The target is serine acetyltransferase from Pseudomonadota.

Target sequence: MEDPAELRLRAYLDADWARLFEFAQQPAPRRSLFSAFSPRFAPIVLIRLAQRSHANGFRRLAKIFSFLNFLIFGIEVPARLPIGPGLVIPHSIGTILGAGHIGANVTIYQQVTLGAKIADFDYDVGQRPHVEDHALITAGAKIIGPVRIGRGAVIGANAVVLEDVPDNYLAVGVPARITPLAVANKDA

Starting minibinder sequence: DEMDDEEVDLVVIAVAFLLAVLMRALKDAGGDDDAREAIRAFMRIAIKELIEYLRRYERSRRRRR

Modelled complex:
Amino acid sequence: MEDPAELRLRAYLDADWARLFEFAQQPAPRRSLFSAFSPRFAPIVLIRLAQRSHANGFRRLAKIFSFLNFLIFGIEVPARLPIGPGLVIPHSIGTILGAGHIGANVTIYQQVTLGAKIADFDYDVGQRPHVEDHALITAGAKIIGPVRIGRGAVIGANAVVLEDVPDNYLAVGVPARITPLAVANKDA
Amino acid sequence: DEMDDEEVDLVVIAVAFLLAVLMRALKDAGGDDDAREAIRAFMRIAIKELIEYLRRYERSRRRRR
């Protein structure tokens, strides 16, 4: 699943909506046009509109949606970033997703920075974090450089992660210490 | 490739919101000609992008027969 633009917008939004309520441990209500005004879902809708517009060759329109997301919700997500379905962002403010790739069913909290170690004017995806399916990146985490965040990995609040985190491992602290997750990924 | 009605509705809503904000900003800019021209330029880009998007939607809709 290396090209998330292959799915229709509705398929992404349906998956994202379902996961939001799975995360909240509540039954998902029927998704409608009005769901796009929900504060916990609206940033996701703008991400998906930007992604879809970019994939369809409407690059300036994609930048408009990313700008609205920044202006309204304080989140910075490049339209070119491939992000798998089932994205959950419980709180958007202060998060910058300067990654090369984000997999399916990833949860990312507020004040998270994904980025390159040095200035990357060309947005070289090889210089940026790659986040695999089911990863949980909690509030304030800084993940910097060409590192892999493994499937089901958990990144602790305010952790500074400068090296790969294996599948189902926990990274906590500054700089992060990386240890096996004592209980398998409960949200998987 | 194919655009459904929900996608078009969401695009229209988001662009309409932007245009409403820009129209208010244009009114509030007063006599600052540089600010007014920058706002108008942004509005023209947004309108042009929306029109091109809607043209593609019409082509996509015809192909669903």

All structures and outcomes here were computed with a structural model, so they are likely but have not been verified by measurement.

The first design changed the binder's glutamate 2 to tryptophan and leucine 10 to tyrosine. Glu2 had formed a salt bridge with target Arg8 and a backbone hydrogen bond to Arg52, while Leu10 lay against target Leu33, Val45 and Leu49. The pair came out behind in the prediction and was dropped. Tyr10 added target Leu13, Ala36 and a hydrogen bond to Arg31, but Trp2 only grazed Arg52. The lost loop interactions, or a polar ring in a greasy site, may have outweighed those gains.

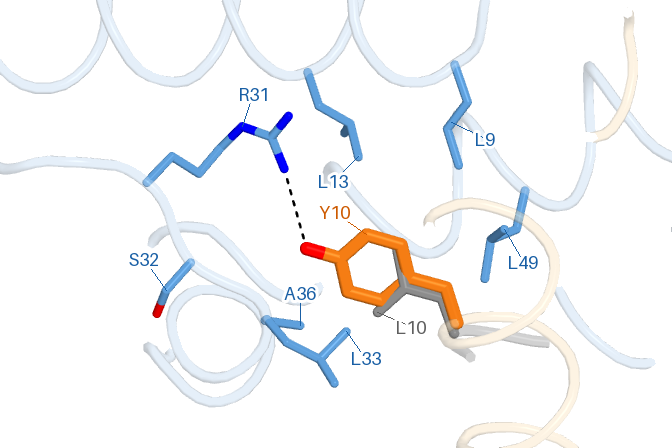
Leucine 10 to tyrosine near target Leu33 and Leu49, with the old side chain gray, the new one orange and target residues blue. Only one of the repeated predictions is pictured each time, with dashes for its possible hydrogen bonds; the text counts only contacts that most of the models share.

Next came alanine 14 to valine and leucine 18 to valine. Ala14 had touched target Phe65, and Leu18 target Ile64 and Leu68. The prediction was about level, so the starting sequence remained the working design. Both valines kept those partners, suggesting that modest changes in hydrophobic size were tolerated here.

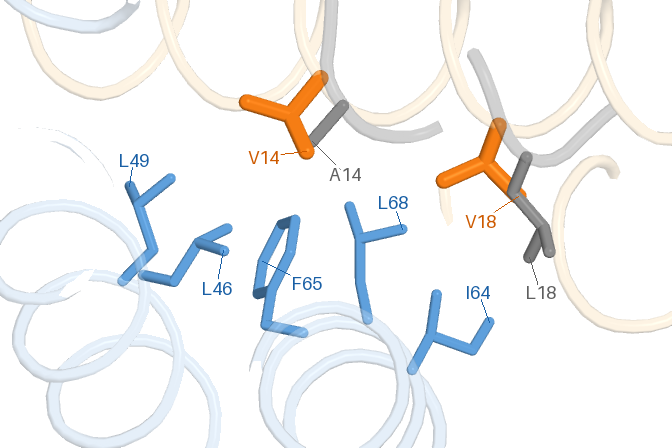
Alanine 14 and leucine 18 to valine beside target Ile64, Phe65 and Leu68.

The third design changed phenylalanine 17 to isoleucine and alanine 46 to histidine. Phe17 had rested on target Leu68 and Ile72, while Ala46 scarcely reached Ile64. This was computed to be strongly unfavorable. Ile17 found no stable partner, and His46 pressed against target Ile64. Shorter reach at 17 or a bulky, polar ring at 46 could have been responsible.

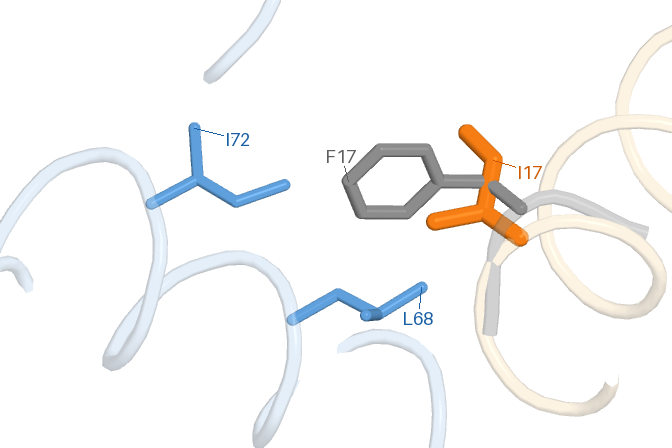
Phenylalanine 17 to isoleucine near target Leu68 and Ile72.

Aspartate 1 to serine was paired with alanine 14 to isoleucine. Asp1 had brushed target Arg52 and Asn56, and Ala14 had met Phe65. The design came out ahead in the prediction and became the working design. Ser1 remained peripheral, while Ile14 reached target Leu46 as well as Phe65, although the binder's Phe17 lost its contacts. Isoleucine plausibly filled hydrophobic space that alanine left empty, but its effect was not separated from serine's.

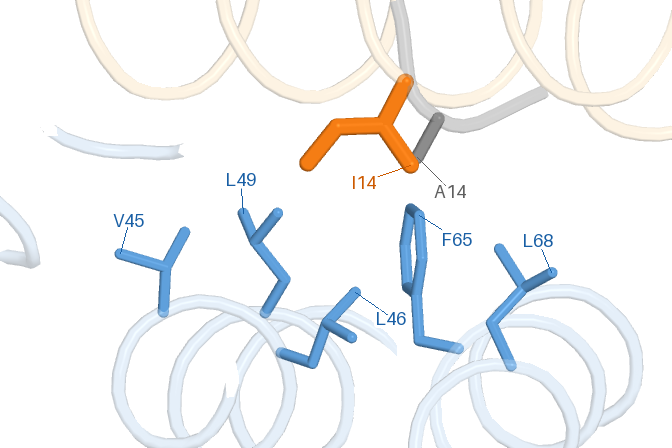
Alanine 14 to isoleucine near target Leu46 and Phe65.

The fifth design changed glutamate 6 to arginine and leucine 18 to histidine. Glu6 had made salt bridges with target Arg10 and Arg31, and Leu18 now only skimmed Ile64 and Leu68. In the prediction it fell far behind. Arg6 put a positive charge near target Arg10, probably turning attraction into repulsion. His18 lay on target Leu68 and Ile72, a surface that may have suited a polar ring poorly.

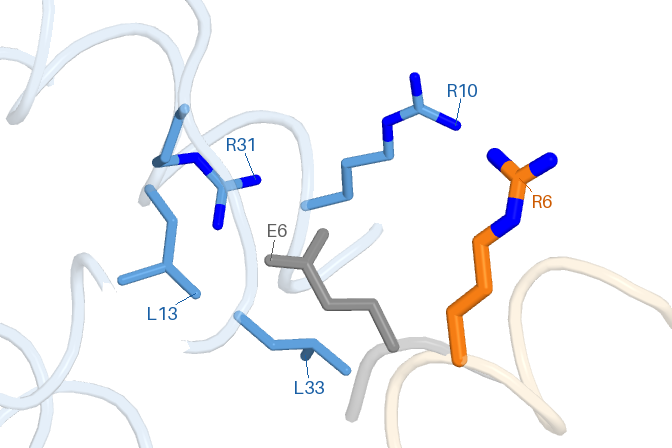
Glutamate 6 to arginine near target Arg10 and Arg31.

On the binder's second helix, glutamate 49 was changed to tryptophan and arginine 56 to phenylalanine. Glu49 had lain along target Arg60 and Leu61, forming a salt bridge with the former and a hydrogen bond to the latter's backbone. Arg56 had touched target Phe58 and hydrogen-bonded to the Asn56 backbone. The result was computed to be highly unfavorable. Both new rings met target Phe58, but the polar bonds vanished, and extra packing apparently could not replace them.

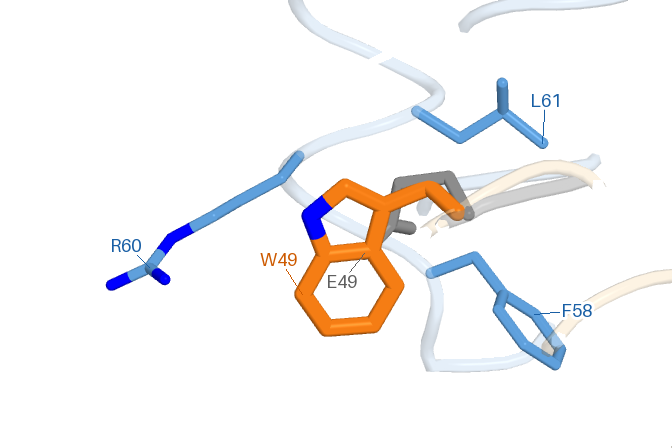
Glutamate 49 to tryptophan beside target Phe58, Arg60 and Leu61.

The seventh design changed glutamate 7 to valine and phenylalanine 42 to leucine. Glu7 had touched target Leu9 and formed a salt bridge with Arg52, while Phe42 covered target Ile64 and Phe67. It came out far behind in the prediction. Val7 kept only target Leu9, and Leu42 had no lasting contact. Losing either the charge pair or the aromatic packing could explain the drop.

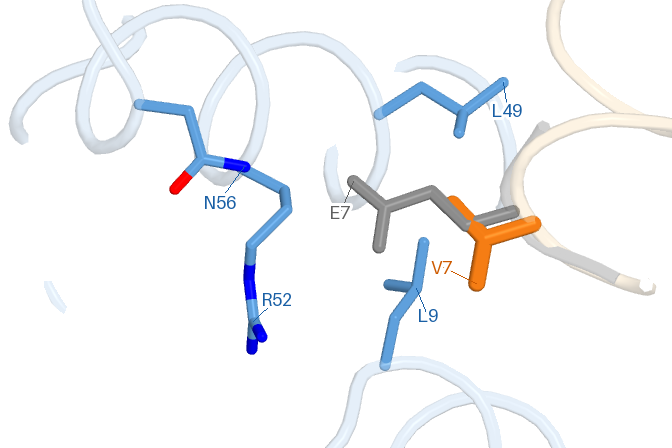
Glutamate 7 to valine near target Leu9 and Arg52.

Leucine 10 to isoleucine and isoleucine 45 to valine followed. Leu10 had been against target Leu33 and Leu49, and Ile45 against target Arg60. The computed effect was roughly neutral, and neither change was kept. Ile10 traded target Leu49 for Ala36, and Val45 still met Arg60, so similar hydrophobic side chains seemed to serve about equally.

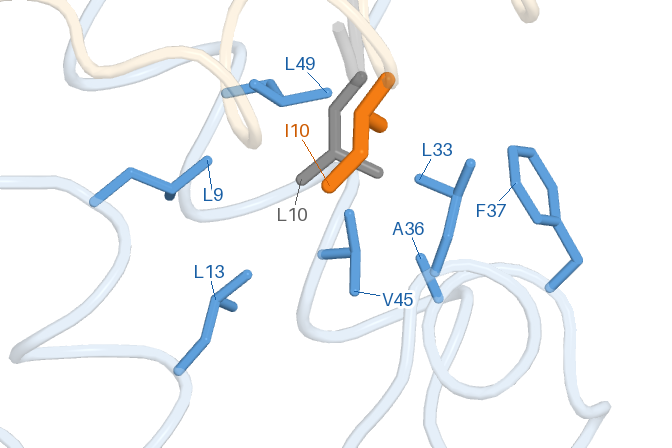
Leucine 10 to isoleucine among target Leu33, Ala36 and Leu49.

The ninth design changed aspartate 9 to alanine and phenylalanine 17 to methionine. Asp9 had sat against target Leu33, while Phe17 had no steady partner in the working design. The pair was computed to be favorable and was carried forward. Ala9 kept the contact with target Leu33, Met17 reached Phe37, and the binder's Ile14 shifted from target Leu46 to Phe37. Removing a charge beside a leucine may have helped, as may methionine's ability to bend toward a ring.

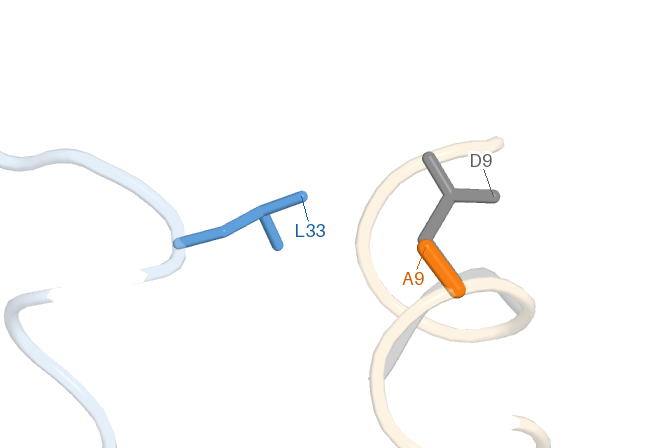
Aspartate 9 to alanine beside target Leu33.

Glutamate 2 and leucine 10 were then both changed to glycine. Glu2 had a backbone hydrogen bond to target Arg52, and Leu10 nestled among target Leu33, Ala36 and Leu49. The prediction put this design far behind. Gly2 retained the bond, which needs no side chain, but Gly10 hardly reached target Leu49. Glycine at 10 probably left a cavity and may also have loosened the helix.

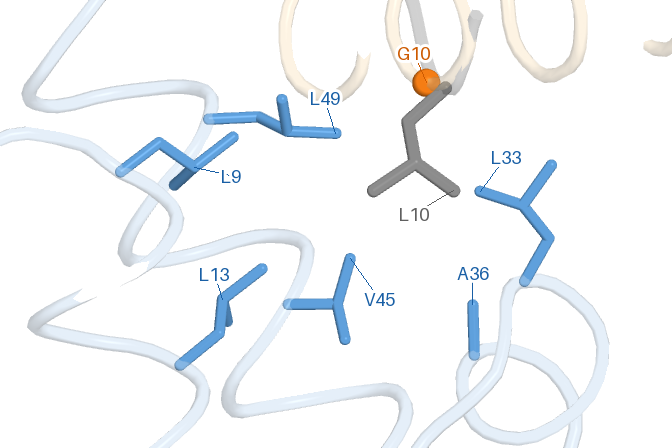
Leucine 10 to glycine among target Leu33, Ala36 and Leu49.

The eleventh design changed methionine 3 to isoleucine and glutamate 52 to arginine. Met3 had only grazed target Arg52 and Asn56, and the binder's Glu52 lay on target Phe58. With the prediction essentially unchanged, the working design stayed. Ile3 remained marginal, and the new arginine still met target Phe58, suggesting that this contact relied on the side chain's carbon stem more than its charge.

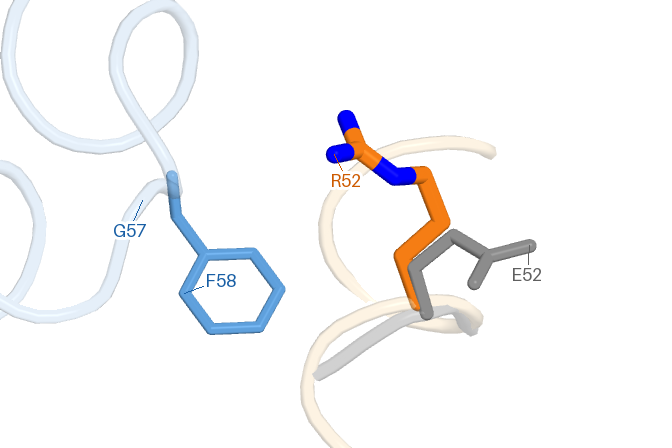
Binder glutamate 52 to arginine beside target Gly57 and Phe58.

Valine 15 to isoleucine came with isoleucine 45 to leucine. Val15 had lightly touched target Leu61 and Phe65, and Ile45 had rested on Arg60. The design came out about even in the prediction and was set aside. Ile15 made fuller contact with both its partners, and Leu45 added target Ile64. The binder's Lys48 also moved near target Arg60, and repulsion may have offset the extra packing.

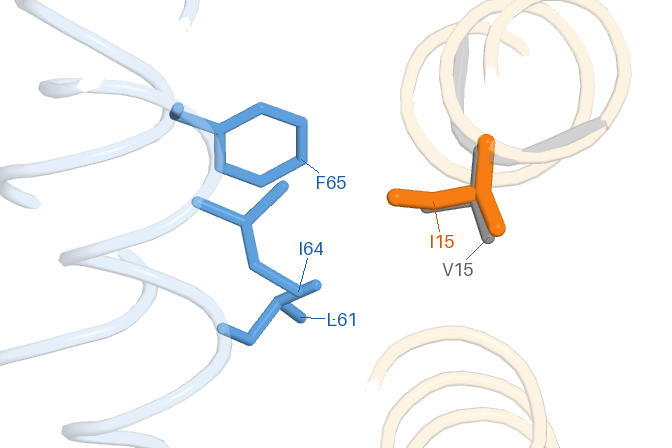
Valine 15 to isoleucine near target Leu61, Ile64 and Phe65.

The thirteenth design changed glutamate 6 to methionine and glutamate 7 to lysine. Glu6 had paired with target Arg10 and Arg31, and Glu7 had paired with target Arg52 while touching Leu9. This was computed to be very unfavorable. The model could not place the binder reliably, so its new contacts were unknown. Removing both acids and adding a positive charge probably spoiled the match to the target's arginines.

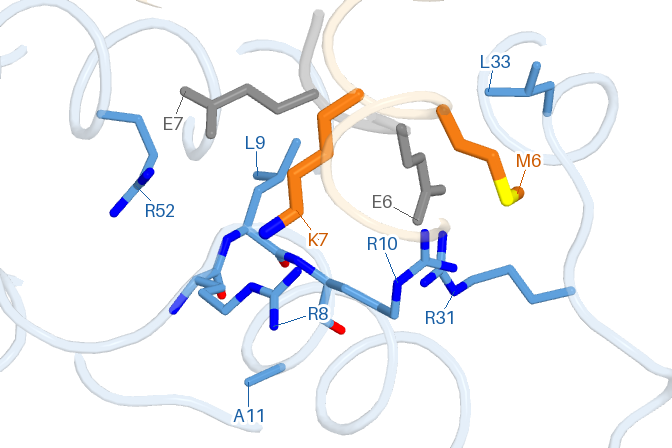
Glutamate 6 to methionine and glutamate 7 to lysine, laid onto the earlier design's pose near target Arg10, Arg31 and Arg52.

Glutamate 7 to aspartate was combined with alanine 9 to tryptophan. Glu7 had held its salt bridge with target Arg52 and touched Leu9, while Ala9 met target Leu33. The pair landed far behind in the prediction. Asp7 kept target Leu9 but lost the bridge, and hydrogen bonds from the binder's opening loop disappeared. Aspartate was probably too short despite its matching charge, though Trp9, still on target Leu33, may have contributed through its bulk.

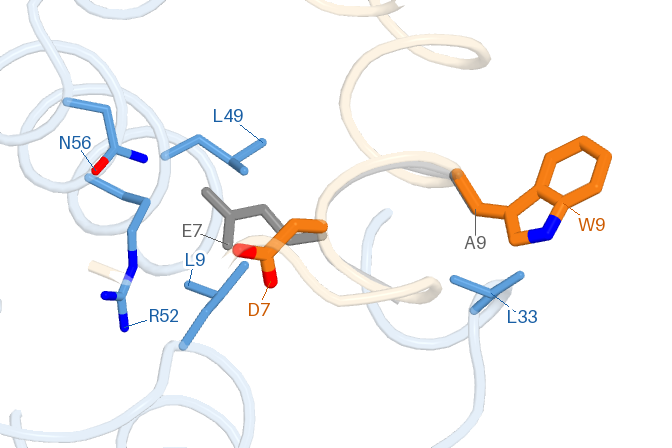
Glutamate 7 to aspartate and alanine 9 to tryptophan near target Leu9, Leu33 and Arg52.

The fifteenth design changed glutamate 2 to tryptophan and tyrosine 53 to asparagine. Glu2 had bonded through its backbone to target Arg52, and Tyr53 had covered target Phe58 and Leu61. The computed outcome was strongly unfavorable. Trp2 kept the bond and lay against target Arg8, while Asn53 scarcely reached either hydrophobic partner. Losing the tyrosine ring was a plausible cause, although both designs containing Trp2 came out behind.

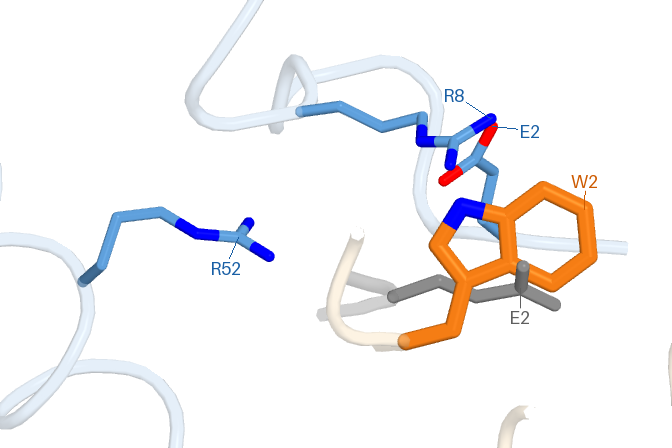
Binder glutamate 2 to tryptophan near the target's own Glu2, Arg8 and Arg52.

The best design overall was the ninth, which came out ahead of the start in the prediction and had a confidently modelled interface. It carried aspartate 1 to serine, aspartate 9 to alanine, alanine 14 to isoleucine and phenylalanine 17 to methionine.

Final sequence: SEMDDEEVALVVIIVAMLLAVLMRALKDAGGDDDAREAIRAFMRIAIKELIEYLRRYERSRRRRR

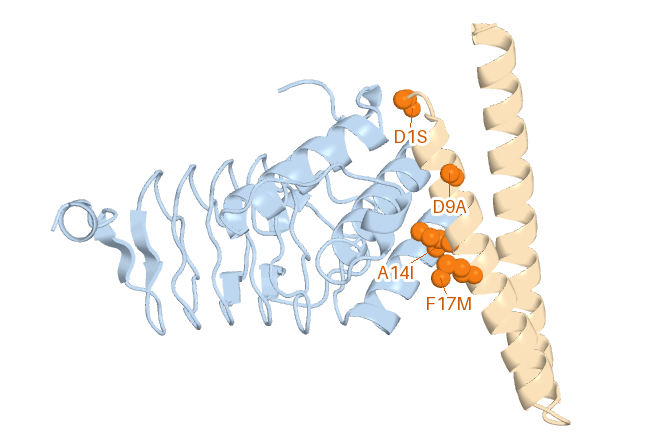
The whole final complex, with the target pale blue, the binder pale orange and side chains that differ from the start as orange spheres.

Because changes came in pairs, each position's role remains an inference. On the binder's first helix, the predictions favor glutamates at 6 and 7, facing target Arg10, Arg31 and Arg52. Beyond them, they favor a hydrophobic face against target Leu33, Phe37, Leu49 and Phe65, with small alanine at 9, leucine or isoleucine at 10, isoleucine at 14 and flexible methionine at 17.

On the second helix, they favor aromatic rings at 42, against target Ile64 and Phe67, and at 53, against target Phe58 and Leu61. Binder Glu49 and Arg56 supply hydrogen bonds to the target's backbone. Positions 3, 15, 45 and 52 appear more tolerant. The predictions argue against removing, reversing or shortening the acids at 6 and 7, emptying position 10, shrinking the rings at 42 and 53, and trading polar bonds for aromatic bulk.